User: The target is the chi subunit of DNA polymerase III, a HolC family protein from Pseudomonadota.
Target sequence: MPRVDFHHDAPDKLRHACELVAGWHTAGRRVWIHCADDLLAARVDQMLWTFEHLAFVPHVRDGHPLADASPVRIGRDPALAPADAVLLNLSAQVPEGFEQREHIVEIVGRDAEDREAARARFVLYRQHGCDLHTRHATAEPA
Starting minibinder, 78 residues: NRRAEVVQYSFDRFKDAYEGFPNLDEILEGIKEEIEEALEELDELDLSEEQREYNREVYQLRYDFLEKMIEERKRAAQ

The predicted pose of the binder on its target:
């Protein structure tokens, strides 16, 4: 069953996403950033270059000729994600085929609509017997 | 092999994202200095040897690309 980590109460959801991805990249983890919305995917792609000057996170949009060699991919079809990749879910719905993943990460912002959608995803993961873990996203980083 | 291609592509995207930034030359020199520090401190991080070697390679490739970018900007300013 998948391990699912929820990072809740994130003050800036997309910046928190970039910070997590940078850390996983440093640790040698492959990452799939799951975005069903092209506008969101473009925003995350752009933000990864500039959110922190020292944070250099090599990444591509899925479909690029270098995708299979890239440590971080942004895409909408999680069936294409490497089996051992961390799947960072930025969609409102659970990723298709989530039962077959090793590791899924969820971020919950402070916006009420985002929290309600995240609660629905949490319930679905729990109903499927996933290995759920929760932690606070730091409201004020050290 | 293809790692260097991914890093080169990513560095080209970085260049585009920072185009027109105020004080870009100072930013680029600052990043070089931070990479030098990161390379010196890499052995102190709690990483496997494989992970450490990967990070060293990516830092070194980025450093080399930054040096090239800085030199190109100096020539263009002449």
């Amino acid at each position: 069953m998948p391990r699912v980590d929820f990072h809740h109460d994130a003050p800036d959801k997309l910046r928190h996403a970039c910070e997590l991805v940078a850390g996983w990249h440093t640790a040698g983890r492959r990452v799939w950033i799951h975005c069903a919305d092209d506008l969101l995917a473009a925003r995350v792609d752009q933000m990864l270059w500039t959110f922190e000057h020292l944070a250099f996170v090599p990444h591509v949009r899925d479909g690029h000729p270098l995708a299979d060699a890239s440590p971080v991919r942004i895409g909408r079809d999680p069936a294409l994600a490497p089996a051992d990749a961390v799947l960072l879910n930025l969609s409102a719905q659970v990723p298709e085929g989530f039962e077959q993943r090793e590791h899924i990460v969820e971020i919950v912002g402070r916006d009420a609509e985002d929290r309600e959608a995240a609660r629905a995803r949490f319930v679905l993961y729990r109903q499927h017997g996933c290995d759920l873990h929760t932690r606070h996203a730091t409201a004020e980083p050290a | 092999n293809r790692r260097a291609e991914v890093v080169q592509y990513s560095f080209d995207r970085f260049k585009d994202a920072y185009e027109g930034f105020p004080n870009l030359d100072e930013i680029l020199e600052g990043i070089k200095e931070e990479i030098e520090e990161a390379l010196e401190e890499l052995d102190e991080l709690d990483l496997s040897e494989e992970q450490r070697e990967y990070n060293r390679e990516v830092y070194q490739l980025r450093y080399d690309f930054l040096e090239k970018m800085i030199e190109e900007r100096k020539r263009a300013a002449q």
Where does the binder sit?

Expert: Its three helices cover a site comprising target residues H25 to G28, the helical D45, Q46, W49 and T50, a loop from E52 to V60, and H64 to P71. Every structure and binding effect described here is a computational prediction, not a measurement.

User: In the first round, does R13->Y + Y54->L in the binder sacrifice binding strength?

Expert: Yes, predicted strength falls sharply, and no reliable pose emerges. Originally, R13 in helix 1 forms a salt bridge with target D45 and leans on W49, while Y54 in helix 3 touches and hydrogen-bonds to target H25. The substitutions remove both the charge and that hydroxyl, but this round cannot separate their effects.

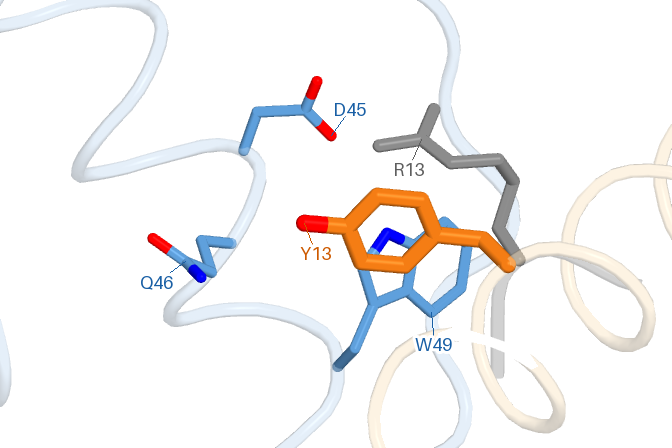
R13->Y, overlaid on the earlier pose, near target D45, Q46 and W49, with the old side chain gray, the new one orange and target residues blue. The close-ups each come from a single predicted structure, whose polar contacts are dashed; the discussion ignores those that don't recur across predictions.

User: Is the I31->K variant worse at binding than the running best?

Expert: Yes, it is predicted to be far worse. I31 in helix 2 rests against target H53, and with lysine the complex has no dependable pose. Trading a hydrophobic contact for a flexible, charged side chain may be costly in these surroundings.

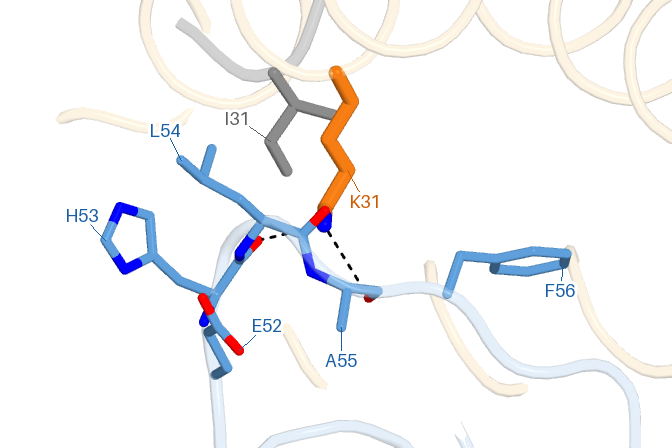
I31->K beside target residues E52 to F56.

User: How does V58->I compare with the running best in affinity?

Expert: It falls short in the prediction. Either residue in helix 3 contacts target F56, so the contacts don't explain the decline. The extra carbon may crowd a snug fit.

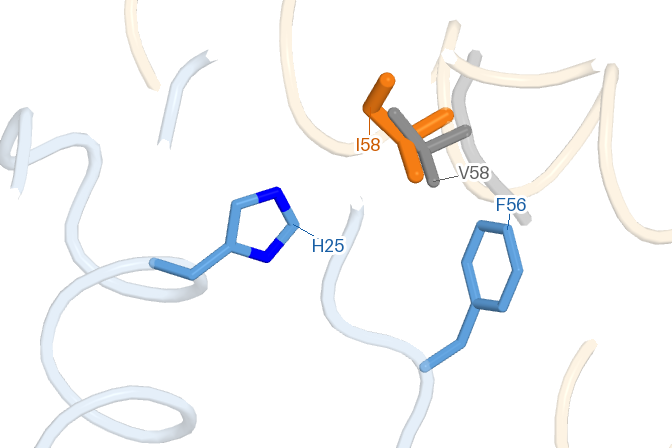
V58->I with target H25 and F56.

User: Comment on whether L47->V favours or disfavours binding.

Expert: It favours predicted binding and is carried forward. Loop residue L47 only grazes target T26 and A27, whereas valine settles against A27. Binder L45 now reaches target T26, F21 meets T50, and Q51 shifts its hydrogen bond from the backbone of A27 to that of H25. The shorter side chain may let the loop seat better.

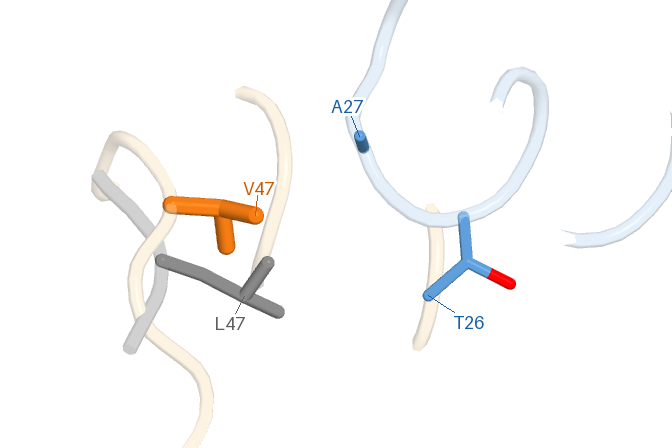
L47->V next to target T26 and A27.

User: Does N55->Q cost binding strength?

Expert: No, predicted strength is preserved, and the running best stands. N55 in helix 3 hydrogen-bonds to the backbone of target T26, while the longer glutamine only brushes H25 and T26. Binder R62 loses its bonds to the target's H53 and L54 backbone, and F21 gains contact with H53. Those bonds appear dispensable, or their loss is offset.

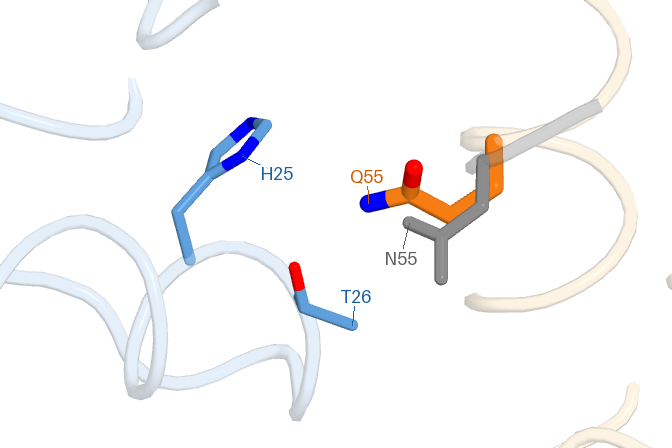
N55->Q near target H25 and T26.

User: Is S10->N a worse binder than the running best?

Expert: No, it is computed to be about equivalent, and is not kept. Like serine, asparagine in helix 1 lies against target W49, F56 and P58. It also reaches H59, hydrogen-bonding to its backbone and side chain, while binder F21 leaves target T50. New hydrogen bonds may only repay the cost of shedding water.

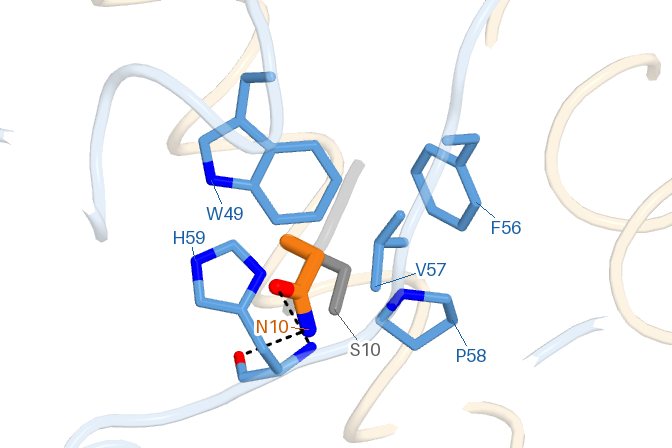
S10->N among target W49, F56, P58 and H59.

User: How does F14->L + I31->K compare in affinity?

Expert: It outperforms the running best in the prediction, and both substitutions are kept. F14 in helix 1 skims target W49 and F56, whereas leucine nestles against W49 and L54. K31 replaces isoleucine's contact with target H53 by a hydrogen bond to its backbone, and lies along L54. Binder Y18 trades its bond to H53 for one to the W49 backbone.

Since I31->K alone fares so poorly on the starting design, its effect seems to depend on context. The smaller L14 may allow closer seating, but it is never tried alone, and V47 is now present too.

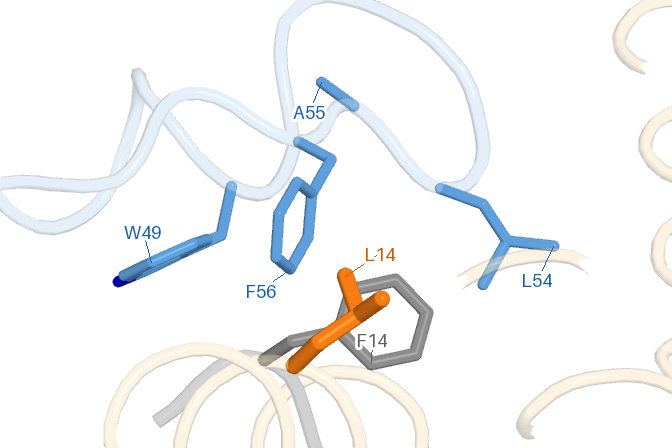
F14->L with target W49, L54, A55 and F56.

User: Does F11->Y + K31->L favour or disfavour binding?

Expert: It strongly disfavours predicted binding, leaving no trustworthy pose. In the running best, F11 in helix 1 touches target F56 and K31 bonds to the H53 backbone. Leucine cannot make that bond, and tyrosine may bring a hydroxyl into nonpolar surroundings. Either or both could be responsible.

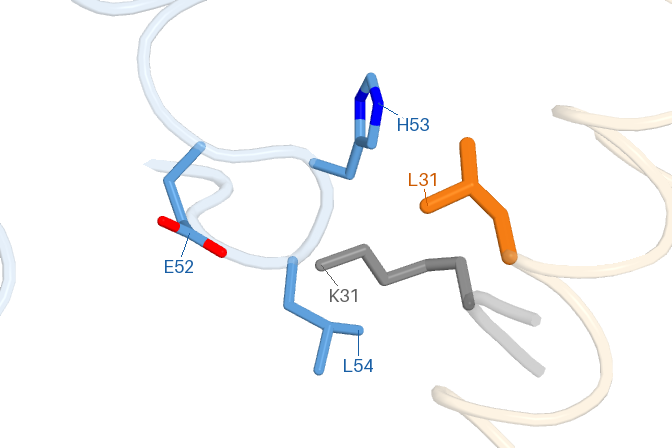
K31->L beside target E52, H53 and L54.

User: Does F11->L give up binding strength?

Expert: No, predicted strength improves, making this the running best. Leucine keeps the contact with target F56. Binder V7 returns to F56 and S10 gains a hydrogen bond to the target's H59 backbone, although Y9 leaves L66. Less bulk plausibly lets helix 1 fit more closely around F56.

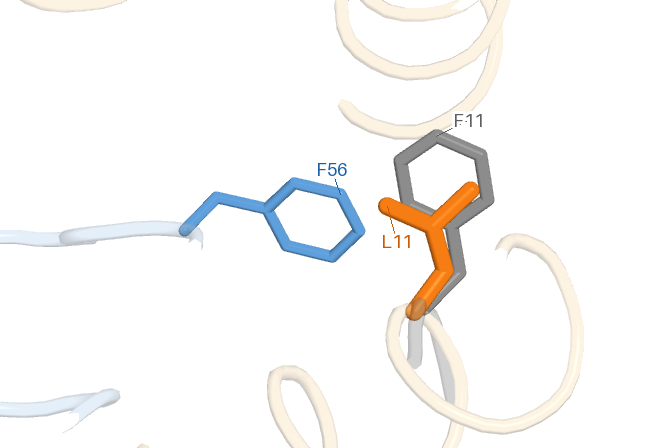
F11->L against target F56.

User: Is F21->L worse at binding than the running best?

Expert: Yes, it is predicted to be worse. Loop residue F21 rests on target H53, but leucine holds no lasting contact. Binder L14 also loses target F56, and binder E34 comes near the like-charged target E52. The ring's reach probably helps hold this edge in place.

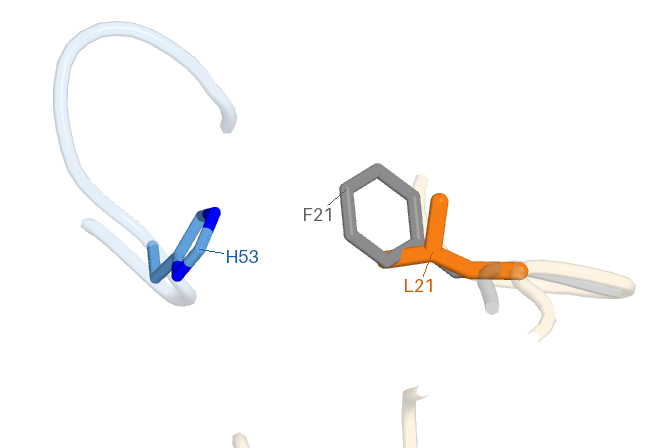
F21->L near target H53.

User: How does Y9->F compare in affinity?

Expert: It closely matches the running best in the model, so tyrosine stays. Both rings in helix 1 lie against target V60 and H64, suggesting that the hydroxyl adds little.

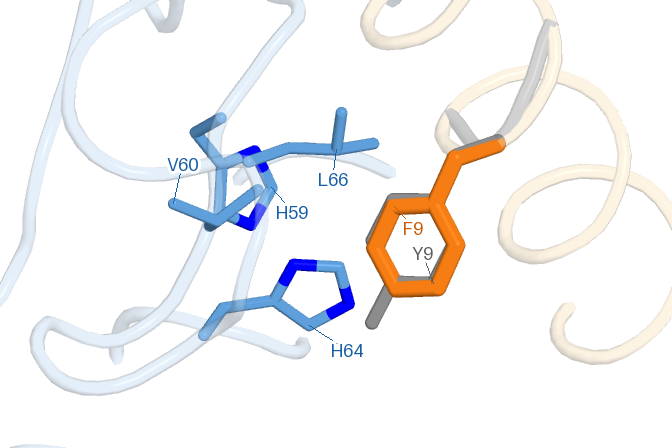
Y9->F with target H59, V60, H64 and L66.

User: Comment on whether R2->K helps or hinders binding.

Expert: It is predicted to do neither, and is not adopted. R2, at the start of helix 1, forms a salt bridge with target D68, bonds to the P65 backbone and touches A69. Lysine merely grazes L66 and A69, so these peripheral interactions seem to count for little.

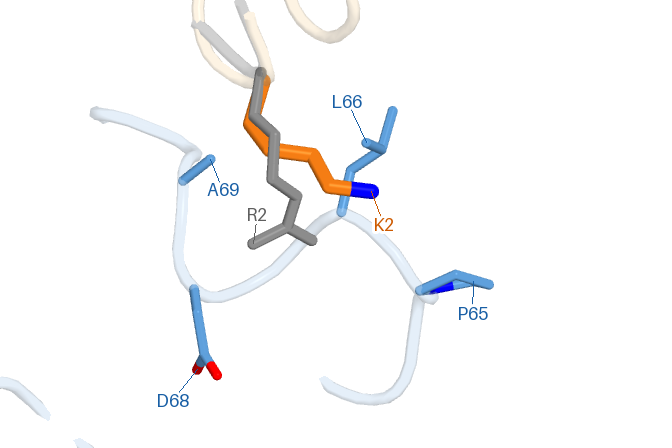
R2->K near target P65, L66, D68 and A69.

User: Does Y9->W sacrifice binding strength?

Expert: Yes, predicted strength drops. Tryptophan touches target V60 and H64 just as tyrosine does, so the contacts offer no explanation. With phenylalanine tolerated, the larger double ring may simply fit less well.

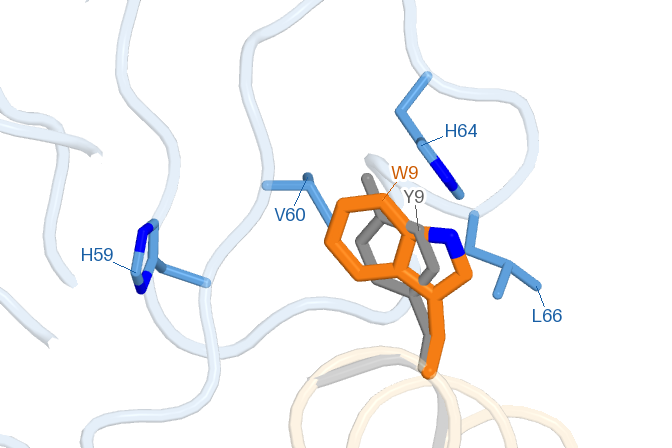
Y9->W with target H59, V60, H64 and L66.

User: Is R13->Q worse at binding than the running best?

Expert: No, it is predicted to be equivalent, and arginine stays. Glutamine gives up the salt bridge with target D45 but still leans on W49, while binder R2 gains contact with target L66. The charge therefore looks optional.

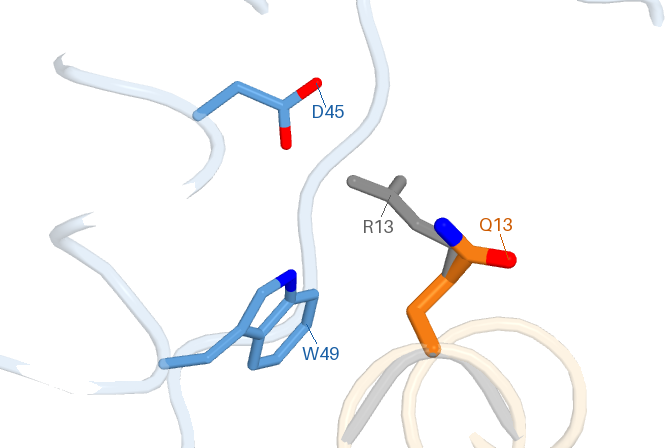
R13->Q beside target D45 and W49.

User: How does Y54->S compare in affinity?

Expert: It falls far short in the prediction. Serine loses both tyrosine's packing and its hydrogen bond with target H25. Helix 1 suffers too, as binder V7 and L14 leave target F56 and S10 loses its bond to H59. Y54 seems to steady the whole pose, so its loss could also account for the first round's result.

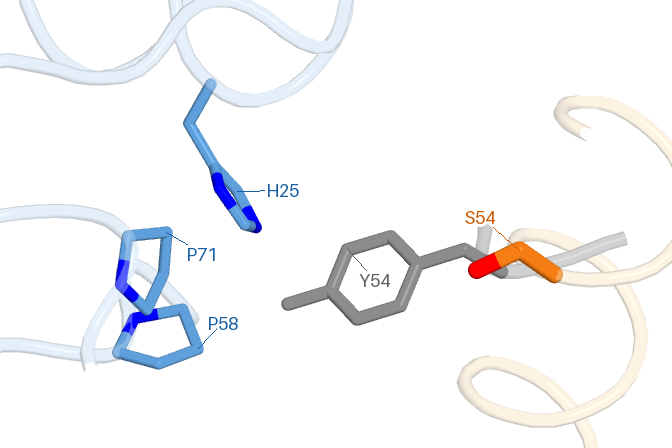
Y54->S with target H25, P58 and P71.

User: Does I27->M favour or disfavour binding?

Expert: It disfavours predicted binding. I27 in helix 2 sits against target H53 and L54, while methionine keeps no stable contact. Binder Y18 and F21 also lose their packing with H53. The compact, branched isoleucine may organise this cluster better than a flexible chain can.

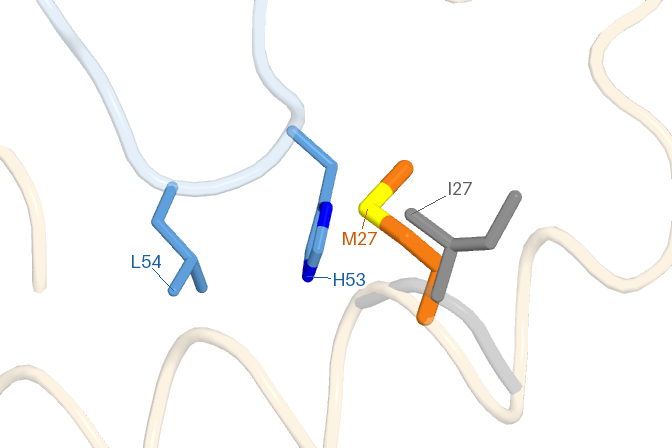
I27->M near target H53 and L54.

User: Does I27->F cost binding strength?

Expert: Yes, predicted strength falls steeply. Phenylalanine keeps target H53 but loses L54. Binder L14 also leaves L54, A17 leaves target W49, and Y18 loses its bond to the W49 backbone. The ring may wedge the surfaces apart; as with methionine, hydrophobicity seems insufficient without the shape.

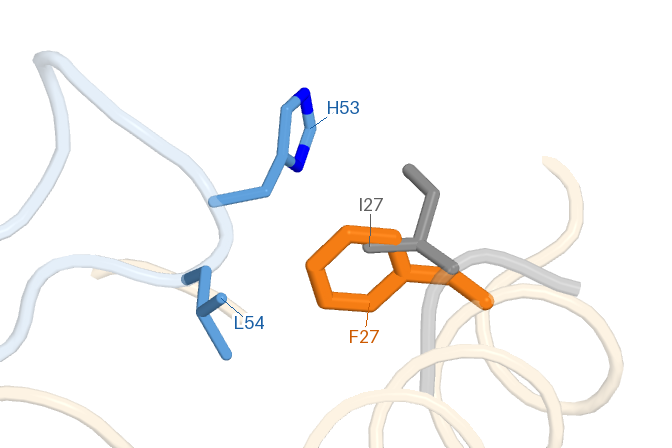
I27->F near target H53 and L54.

User: Is E5->K a worse binder than the running best?

Expert: No, it is computed to be about the same, and is not kept. Both side chains in helix 1 touch target L66, though binder R2 slips off target A69. The contact probably uses the side chain's carbon stem, leaving charge unimportant.

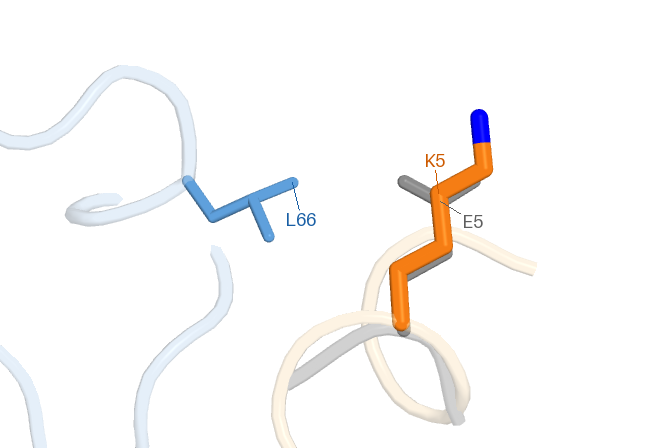
E5->K against target L66.

User: Which design is best overall?

Expert: The one carrying F11->L + F14->L + I31->K + L47->V. It is predicted to bind far better than the start, with a confidently modelled interface.
Final sequence: NRRAEVVQYSLDRLKDAYEGFPNLDEILEGKKEEIEEALEELDELDVSEEQREYNREVYQLRYDFLEKMIEERKRAAQ

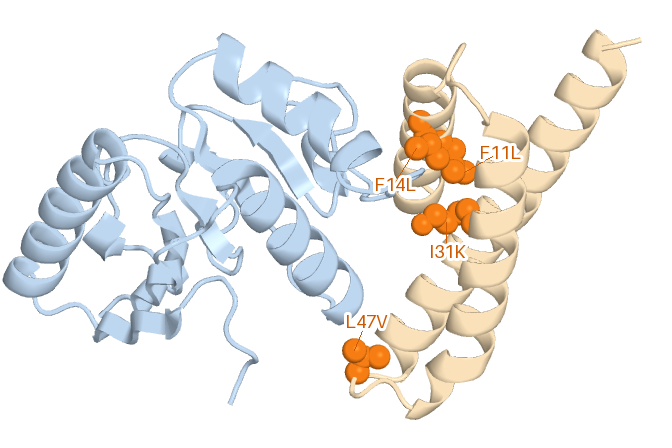
The final complex, with the target pale blue, the binder pale orange and side chains that differ from the start as orange spheres.

User: What does this target want from a binder?

Expert: The predictions favour closely fitting, moderately sized hydrophobic side chains around target W49, L54 and F56: leucine at binder positions 11 and 14, and valine at 58. At target H53 and L54, they favour isoleucine at 27 and phenylalanine at 21, with Y18 bonding to the nearby target backbone. K31 and its backbone hydrogen bond are favoured only in the design that also has L14 and V47.

At target H25 to A27, they favour tyrosine at 54, offering both a ring and a hydroxyl, and a compact valine at 47. Position 9 takes tyrosine or phenylalanine against target V60 and H64. Positions 2, 5, 10, 13 and 55 tolerate the polar alternatives tried singly, and neither salt bridge appears essential.

The predictions argue against extra bulk at 9, 27 and 58, methionine at 27, and losing the rings at 21 and 54. On this surface, fit appears to matter more than added size or charge pairing.